The target was an OmpR/PhoB-type domain-containing protein from Sphingomonas, possibly just one domain of it, and the binder was a nanobody of 117 residues.

Target sequence: MDSHCPHCGADQPDRVERFGLIVQRDPGAVYWKGIRYHRPPGEVETLYHLVRRGRASHLTLAMLTVGEDAETDVAKVRICRLRRWLRSLGGEVTISTERGWGYVLERALDANRR

Starting nanobody: QVQLQESGGGLVQAGGSLRLSCKASGITVSSYPMTWYRQAPGKERELVALIIPSGKTLTVDSVKGRFTISRDNVQNTVYLEMNNLKPEDTAVYYCNAMDTPTEEQYWGQGTQVTVSS

Predicted complex (target, then binder):
Amino acid sequence: MDSHCPHCGADQPDRVERFGLIVQRDPGAVYWKGIRYHRPPGEVETLYHLVRRGRASHLTLAMLTVGEDAETDVAKVRICRLRRWLRSLGGEVTISTERGWGYVLERALDANRR
Amino acid sequence: QVQLQESGGGLVQAGGSLRLSCKASGITVSSYPMTWYRQAPGKERELVALIIPSGKTLTVDSVKGRFTISRDNVQNTVYLEMNNLKPEDTAVYYCNAMDTPTEEQYWGQGTQVTVSS
Repeated sequence: MDSHCPHCGADQPDRVERFGLIVQRDPGAVYWKGIRYHRPPGEVETLYHLVRRGRASHLTLAMLTVGEDAETDVAKVRICRLRRWLRSLGGEVTISTERGWGYVLERALDANRR
Repeated sequence: QVQLQESGGGLVQAGGSLRLSCKASGITVSSYPMTWYRQAPGKERELVALIIPSGKTLTVDSVKGRFTISRDNVQNTVYLEMNNLKPEDTAVYYCNAMDTPTEEQYWGQGTQVTVSS
């Protein structure tokens, strides 16, 4: 993950969308209902992985923290801040925890069925 | 075909040291995120340490300062150096490789580490 390639030399899309939430890389941006929001780069990367596949494992998110501050569980802090931010947008999209695996991006209606 | 084979486990007294090895074939260890997990009886499998292709590492707080992950690209092998072992480190240790774009994971068979007090 520490390769300096602004376009990520892999065949990953620069822009992903799920449930109306759009995440763009290079430059990093998040869109909701046509409005652009600025979030810290680590949160944008975390959200990118959640939007792209609808879910992200603890391992995937841990990799985003390698070489940063290794003392704290930064991935959990980022998820916490993203949850708070999504609630501030009306809570139509949420991040739920999947037992021992990671996190899932859901619509609030789907989360009520759990 | 990807194969990971762990070795180096065994019985050791508390305070002792072990070095686990994960020999890979079918992949190049320097091209994949490589991870050590462990699973104690009755508990969930947990991440212990991770090394990414750049060579940077992450070690979980419970083993930080005691365990070190490394790799030898010539031998195509990932290591876990375990020092100052404690009874709570007793577990089966698993080597894992992940293809980041797809999140496909490859697992070894595991090696038992038992730390007696």

The site took in the target's Cys5 to Ala10, a stretch of strand, helix and loop from Arg53 to Val66, and nearby residues including Thr72 and Trp101. Numbering runs sequentially along each chain, without an antibody scheme. All structures and outcomes here were computed, with designs judged at their predicted interfaces, and nothing was measured.

Each mutant was made from the best design so far, the incumbent, and compared with it. Replacements were always in the nanobody. The first incumbent was the starting sequence, which could not be placed reliably on the target.

## Mutant 1

Proline 33 to phenylalanine and threonine 35 to valine, both in CDR1, gave a worse predicted binder. Both made the surface more hydrophobic, but neither design had a trustworthy pose, so contacts could not explain the loss.

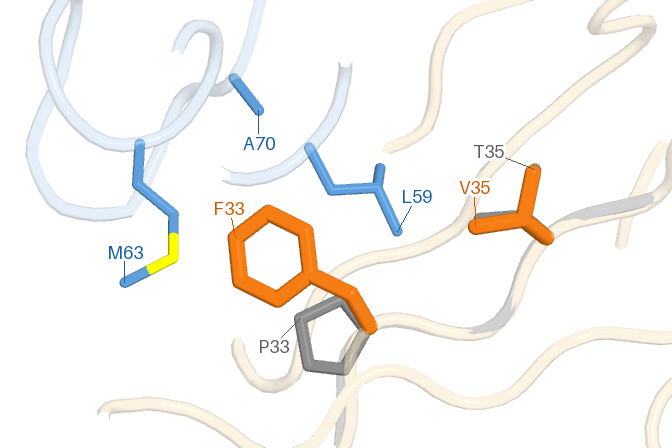
Proline 33 to phenylalanine and threonine 35 to valine near target Leu59 and Met63, with the old binder laid onto the new pose, old side chains gray, new ones orange and target residues blue. In every panel, a dashed line is a polar contact in that particular model; the text goes by what most predictions agree on, which may be fewer bonds.

## Mutant 2

With leucine 50 to threonine in CDR2, the target was predicted to be engaged less well than by the incumbent. A greasy side chain became smaller and more polar, but the placement remained too uncertain to say why that hurt.

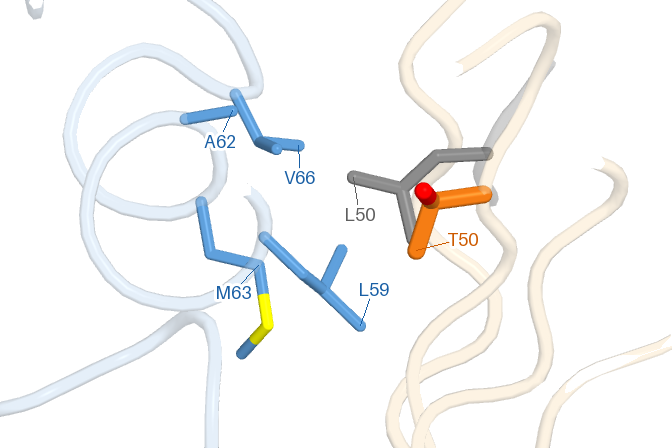
Leucine 50 to threonine, with target Leu59, Ala62, Met63 and Val66.

## Mutant 3

Leucine 58 to lysine, in CDR2, left predicted binding about level with the incumbent's. The added positive charge brought no dependable pose, so the tie said little about this position. The starting sequence stayed.

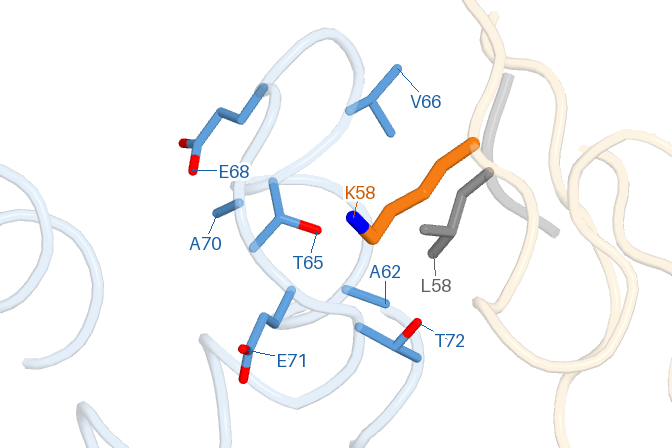
Leucine 58 to lysine, with target Thr65, Val66, Glu68 and Thr72.

## Mutant 4

Glutamate 103 to glutamine, in CDR3, gave a better predicted binder and a new incumbent. A credible pose now appeared. Gln103 lay against target Ala56 and Trp101, and hydrogen-bonded to the backbone of Arg55 and Ser57 and the side chains of Ser57 and Thr60.

The two amino acids are almost the same shape, but glutamine's neutral amide both donates and accepts hydrogen bonds, whereas glutamate's carboxylate only accepts. The ability to donate probably suited the target's backbone here.

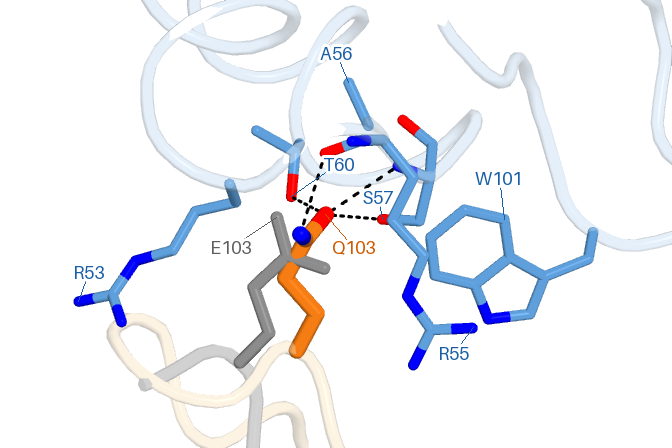
Glutamate 103 to glutamine, with target Arg55, Ala56, Ser57, Thr60 and Trp101.

## Mutant 5

With threonine 100 to histidine in CDR3, modelled engagement fell below the incumbent's. Thr100 had only grazed target Cys8 and Met63. His100 rested on Met63, and the nanobody's Leu50 gained contact with target Val66. These added contacts did not account for the decline.

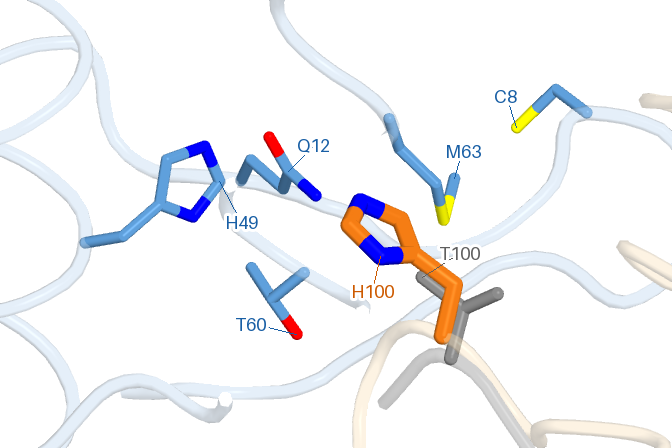
Threonine 100 to histidine, with target Cys8, Thr60 and Met63.

## Mutant 6

Threonine 35 to lysine with glutamine 103 to glutamate was predicted to bind far more loosely than the incumbent. Thr35 had touched target Leu59, Gln103 had held its hydrogen-bond network, and the mutant had no reliable pose. A long, charged lysine beside a leucine could have been costly, as could losing the amide, but the effects were not separable.

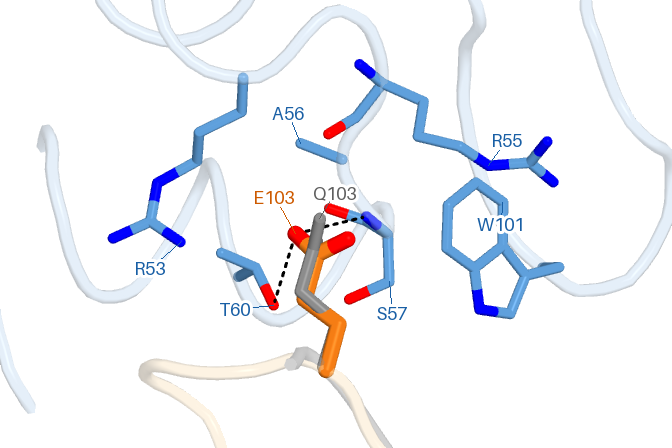
Glutamine 103 to glutamate, with target Arg55, Ser57, Thr60 and Trp101.

## Mutant 7

Leucine 58 to methionine gave a worse predicted binder. Leu58 had sat against target Val66 and Thr72, and with methionine the placement became uncertain. Both side chains are hydrophobic, so shape or flexibility may have mattered, though no contacts confirmed this.

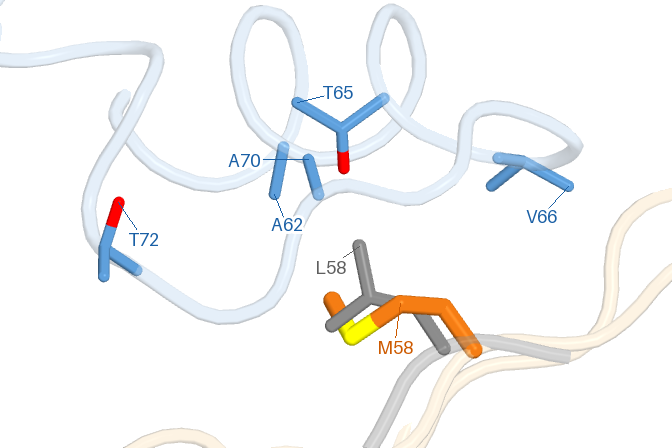
Leucine 58 to methionine, with target Thr65, Val66 and Thr72.

## Mutant 8

With threonine 35 to alanine and isoleucine 52 to valine, the target was engaged better in the prediction, and both were carried forward. Ala35 kept threonine's contact with target Leu59. In CDR2, Val52 kept isoleucine's contacts with target Met63 and Val66 and added His7, while the nanobody's Leu50 reached Val66.

Trimming both side chains may have let the hydrophobic surfaces settle closer together. Neither replacement was tested alone, so the credit belonged to the pair.

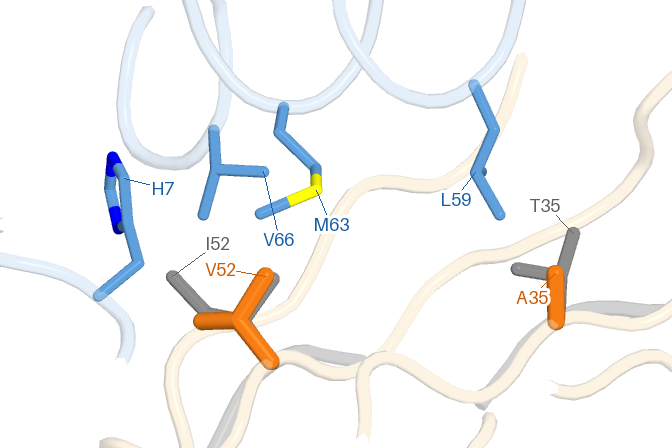
Isoleucine 52 to valine and threonine 35 to alanine, with target His7, Leu59, Met63 and Val66.

## Mutant 9

Leucine 58 to arginine with glutamine 103 to glutamate left predicted binding far weaker than the incumbent's. Leu58 had been lying against target Thr65, Val66 and Thr72. Charges now replaced both it and the amide at 103, and the pose was no longer dependable. Either could have contributed.

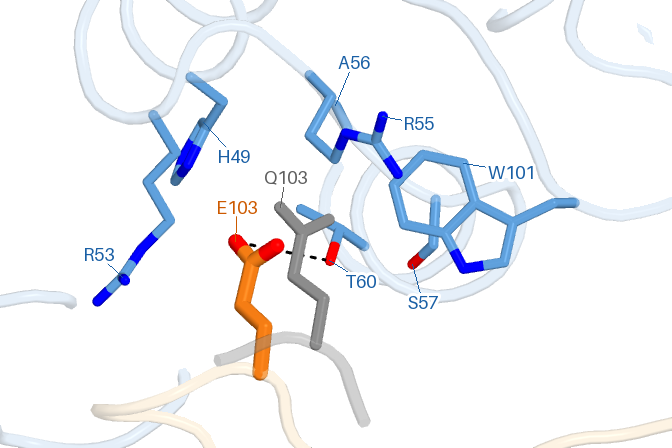
Glutamine 103 to glutamate, with target Arg53, Arg55, Ser57 and Thr60.

## Mutant 10

Leucine 58 to glutamine made no real difference to predicted binding. Gln58 still touched target Val66, lost Thr72, and hydrogen-bonded to the backbone and side chain of Thr65. The nanobody's Thr57 also gained a backbone-to-backbone hydrogen bond with target Gly67. Polar contacts apparently made up for lost packing, and the incumbent kept its leucine.

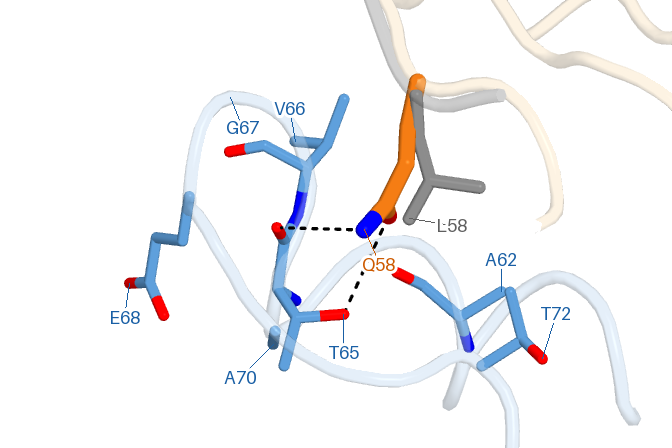
Leucine 58 to glutamine, with target Thr65, Val66, Gly67 and Thr72.

## Mutant 11

With valine 52 to alanine and threonine 100 to proline, the target was predicted to be engaged about as well as by the incumbent. Ala52 kept target Met63 but lost His7 and Val66, and Pro100 gave up threonine's faint touch on Cys8. Those contacts may have been worth little, or a stiffer CDR3 may have offset their loss. Neither replacement was kept.

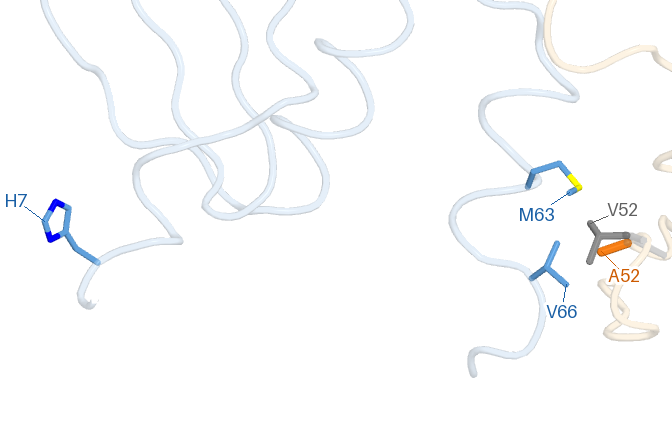
Valine 52 to alanine, with target His7, Met63 and Val66.

## Mutant 12

Leucine 50 to arginine with lysine 56 to tyrosine, both in CDR2, was expected to bind far more loosely than the incumbent. Leu50 had nestled among target Leu59, Ala62, Met63 and Val66, and Lys56 had leaned on Val66. The mutant could not be placed with confidence. Burying arginine's charge in that nonpolar patch was a plausible cause, though the tyrosine could not be excluded.

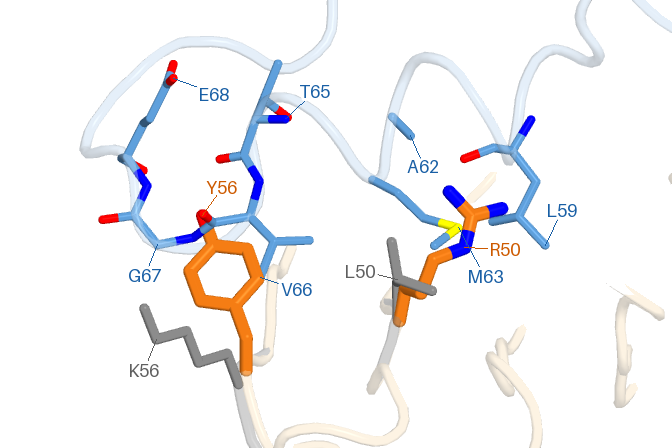
Leucine 50 to arginine and lysine 56 to tyrosine, laid onto the earlier design's pose, with target Leu59, Ala62, Met63 and Val66.

## Mutant 13

Glutamine 103 to serine gave a far worse predicted binder. This single replacement was enough to leave the pose unreliable. Serine can donate and accept hydrogen bonds, but it was probably too short to span target Arg55, Ser57 and Thr60 or to lie against Trp101.

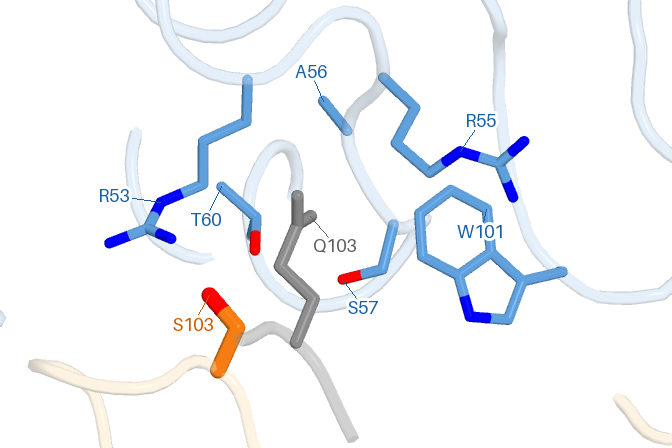
Glutamine 103 to serine, with target Arg55, Ser57, Thr60 and Trp101.

## Mutant 14

With glutamine 103 to glutamate on its own, modelled engagement was worse than the incumbent's. The pose survived, and Glu103 touched target Arg53 and kept hydrogen bonds to Thr60 and the Ser57 backbone. It lost the bonds to the Arg55 backbone and Ser57 side chain, along with the packing against Ala56 and Trp101. Together with the serine result, this suggested that the position needed both glutamine's reach and its donor group.

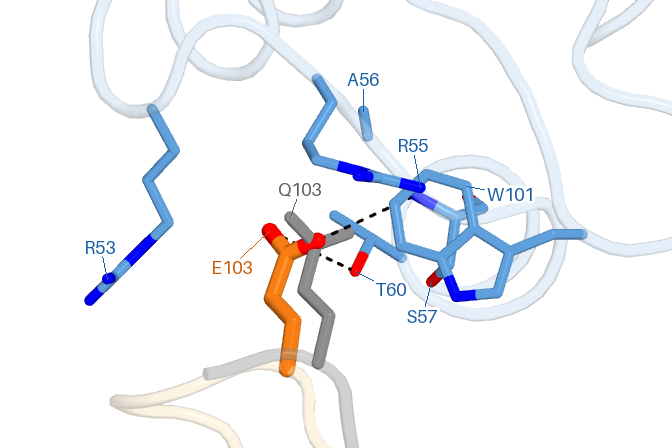
Glutamine 103 to glutamate, with target Arg53, Arg55, Ser57, Thr60 and Trp101.

## Mutant 15

Leucine 58 to valine with glutamine 103 to histidine left predicted binding far below the incumbent's. No trustworthy pose remained. Valine has less reach toward target Thr65, Val66 and Thr72, and a rigid histidine ring may not reproduce the amide's hydrogen bonds, but the blame could not be divided.

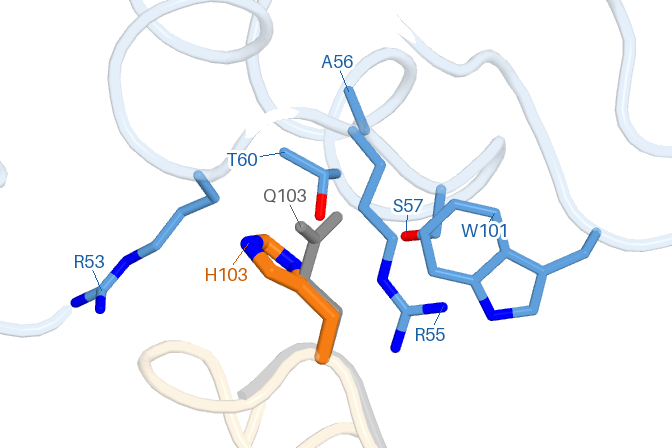
Glutamine 103 to histidine, laid onto the earlier design's pose, with target Arg55, Ser57, Thr60 and Trp101.

## Mutant 16

Serine 54 to tyrosine in CDR2, with aspartate 99 to glutamate in CDR3, gave a better predicted binder, and both entered the incumbent. Ser54 had made only a backbone-to-backbone hydrogen bond with target His7. Tyr54 kept it, spread across Pro6, His7, Cys8 and Gly9, and hydrogen-bonded to the Gly9 backbone. The nanobody's Leu50 and Val52 lost contact with target Val66.

Position 99 had no consistent target contact before or after. A flat ring covering the loop was therefore the likelier source of the gain, although it was not tested alone.

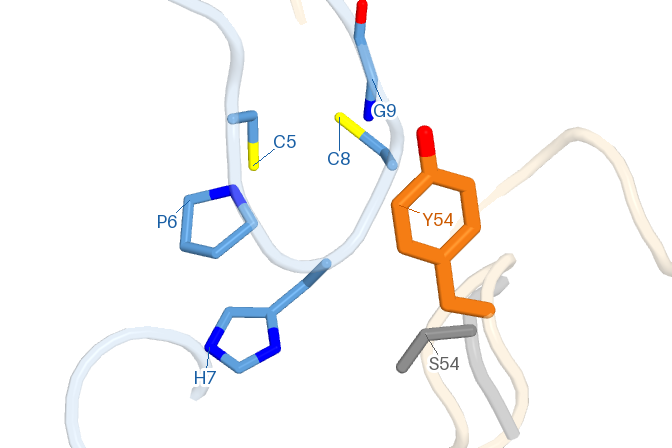
Serine 54 to tyrosine, with target Pro6, His7, Cys8 and Gly9.

## Mutant 17

With tyrosine 54 to isoleucine and leucine 58 to phenylalanine, the target was predicted to be engaged far less well. The placement became uncertain. Isoleucine lacked the ring and hydroxyl that tyrosine had presented to the target's Pro6 to Gly9, and phenylalanine might have crowded Thr65 and Val66. Either or both could have been responsible.

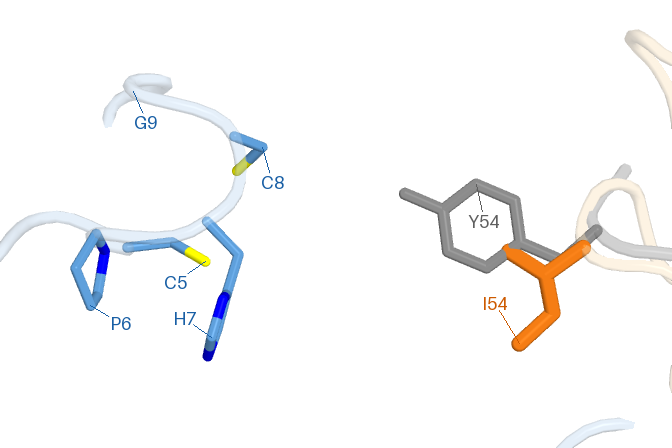
Tyrosine 54 to isoleucine, with target Pro6, His7, Cys8 and Gly9.

## Mutant 18

Proline 53 to serine with leucine 58 to tyrosine was expected to bind far more loosely than the incumbent. Pro53 had rested on target Cys8, and Leu58 on Thr65 and Val66, but the mutant had no dependable pose. Serine may have loosened CDR2, or a ring at 58 may have fitted poorly; the pairing left this open.

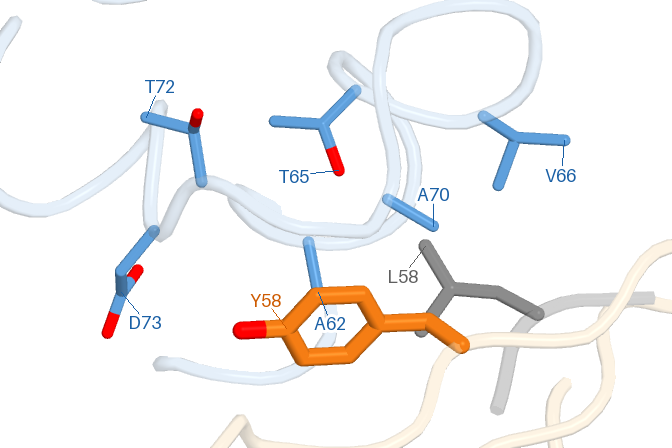
Leucine 58 to tyrosine, with target Thr65, Val66 and Thr72.

## Mutant 19

Proline 33 to valine gave a better predicted binder and became the incumbent. Pro33 had touched target Met63, whereas Val33 sat against Leu59, and the nanobody's Thr100 now packed against target Cys8 and Met63. A compact, branched hydrophobic side chain seemed to suit Leu59, perhaps also letting CDR3 settle closer.

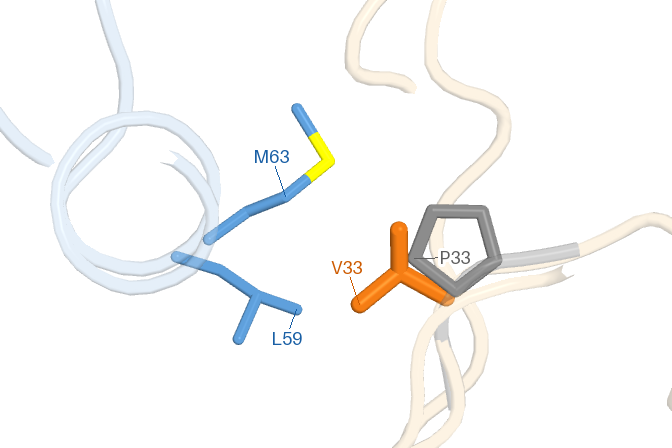
Proline 33 to valine, with target Leu59 and Met63.

## What the predictions favored

That mutant was the best design overall, with a confidently modelled interface and far better predicted binding than the start. It carried the replacements to Val33, Ala35, Val52, Tyr54, Glu99 and Gln103.

Final nanobody: QVQLQESGGGLVQAGGSLRLSCKASGITVSSYVMAWYRQAPGKERELVALIVPYGKTLTVDSVKGRFTISRDNVQNTVYLEMNNLKPEDTAVYYCNAMETPTQEQYWGQGTQVTVSS

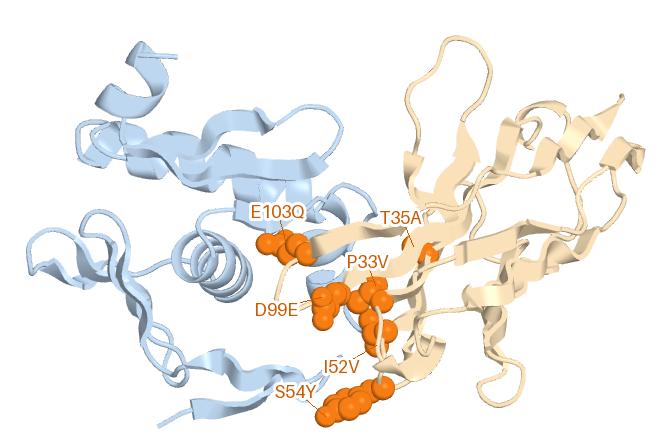
The whole final complex, with the target pale blue, the binder pale orange and side chains that differ from the start as orange spheres.

The clearest preference was for glutamine at nanobody position 103, a long, neutral donor and acceptor that bonded to target Arg55, Ser57 and Thr60 while lying against Ala56 and Trp101. Against the target's nonpolar Leu59, Ala62 and Met63, the predictions favored small to medium hydrophobic side chains, as in the nanobody's Val33, Ala35, Leu50 and Val52, supported by Met98 and Thr100.

The target's Pro6 to Gly9 appeared to suit tyrosine at nanobody position 54, with Pro53 beside it and a backbone hydrogen bond to target His7. Near target Thr65 and Val66, leucine and glutamine served about equally at position 58. The nanobody's Val60 and Asp61 also contacted target Thr72, and its Pro101 backbone bonded to Arg53, but these positions were never varied.

The predictions argued against glutamate or serine at 103, threonine at 50, methionine at 58 and histidine at 100. Less firmly, because they came only in paired replacements, they also argued against long charged side chains at 35 and 50, aromatic rings at 33 and 58, and giving up the proline at 53 or the tyrosine at 54.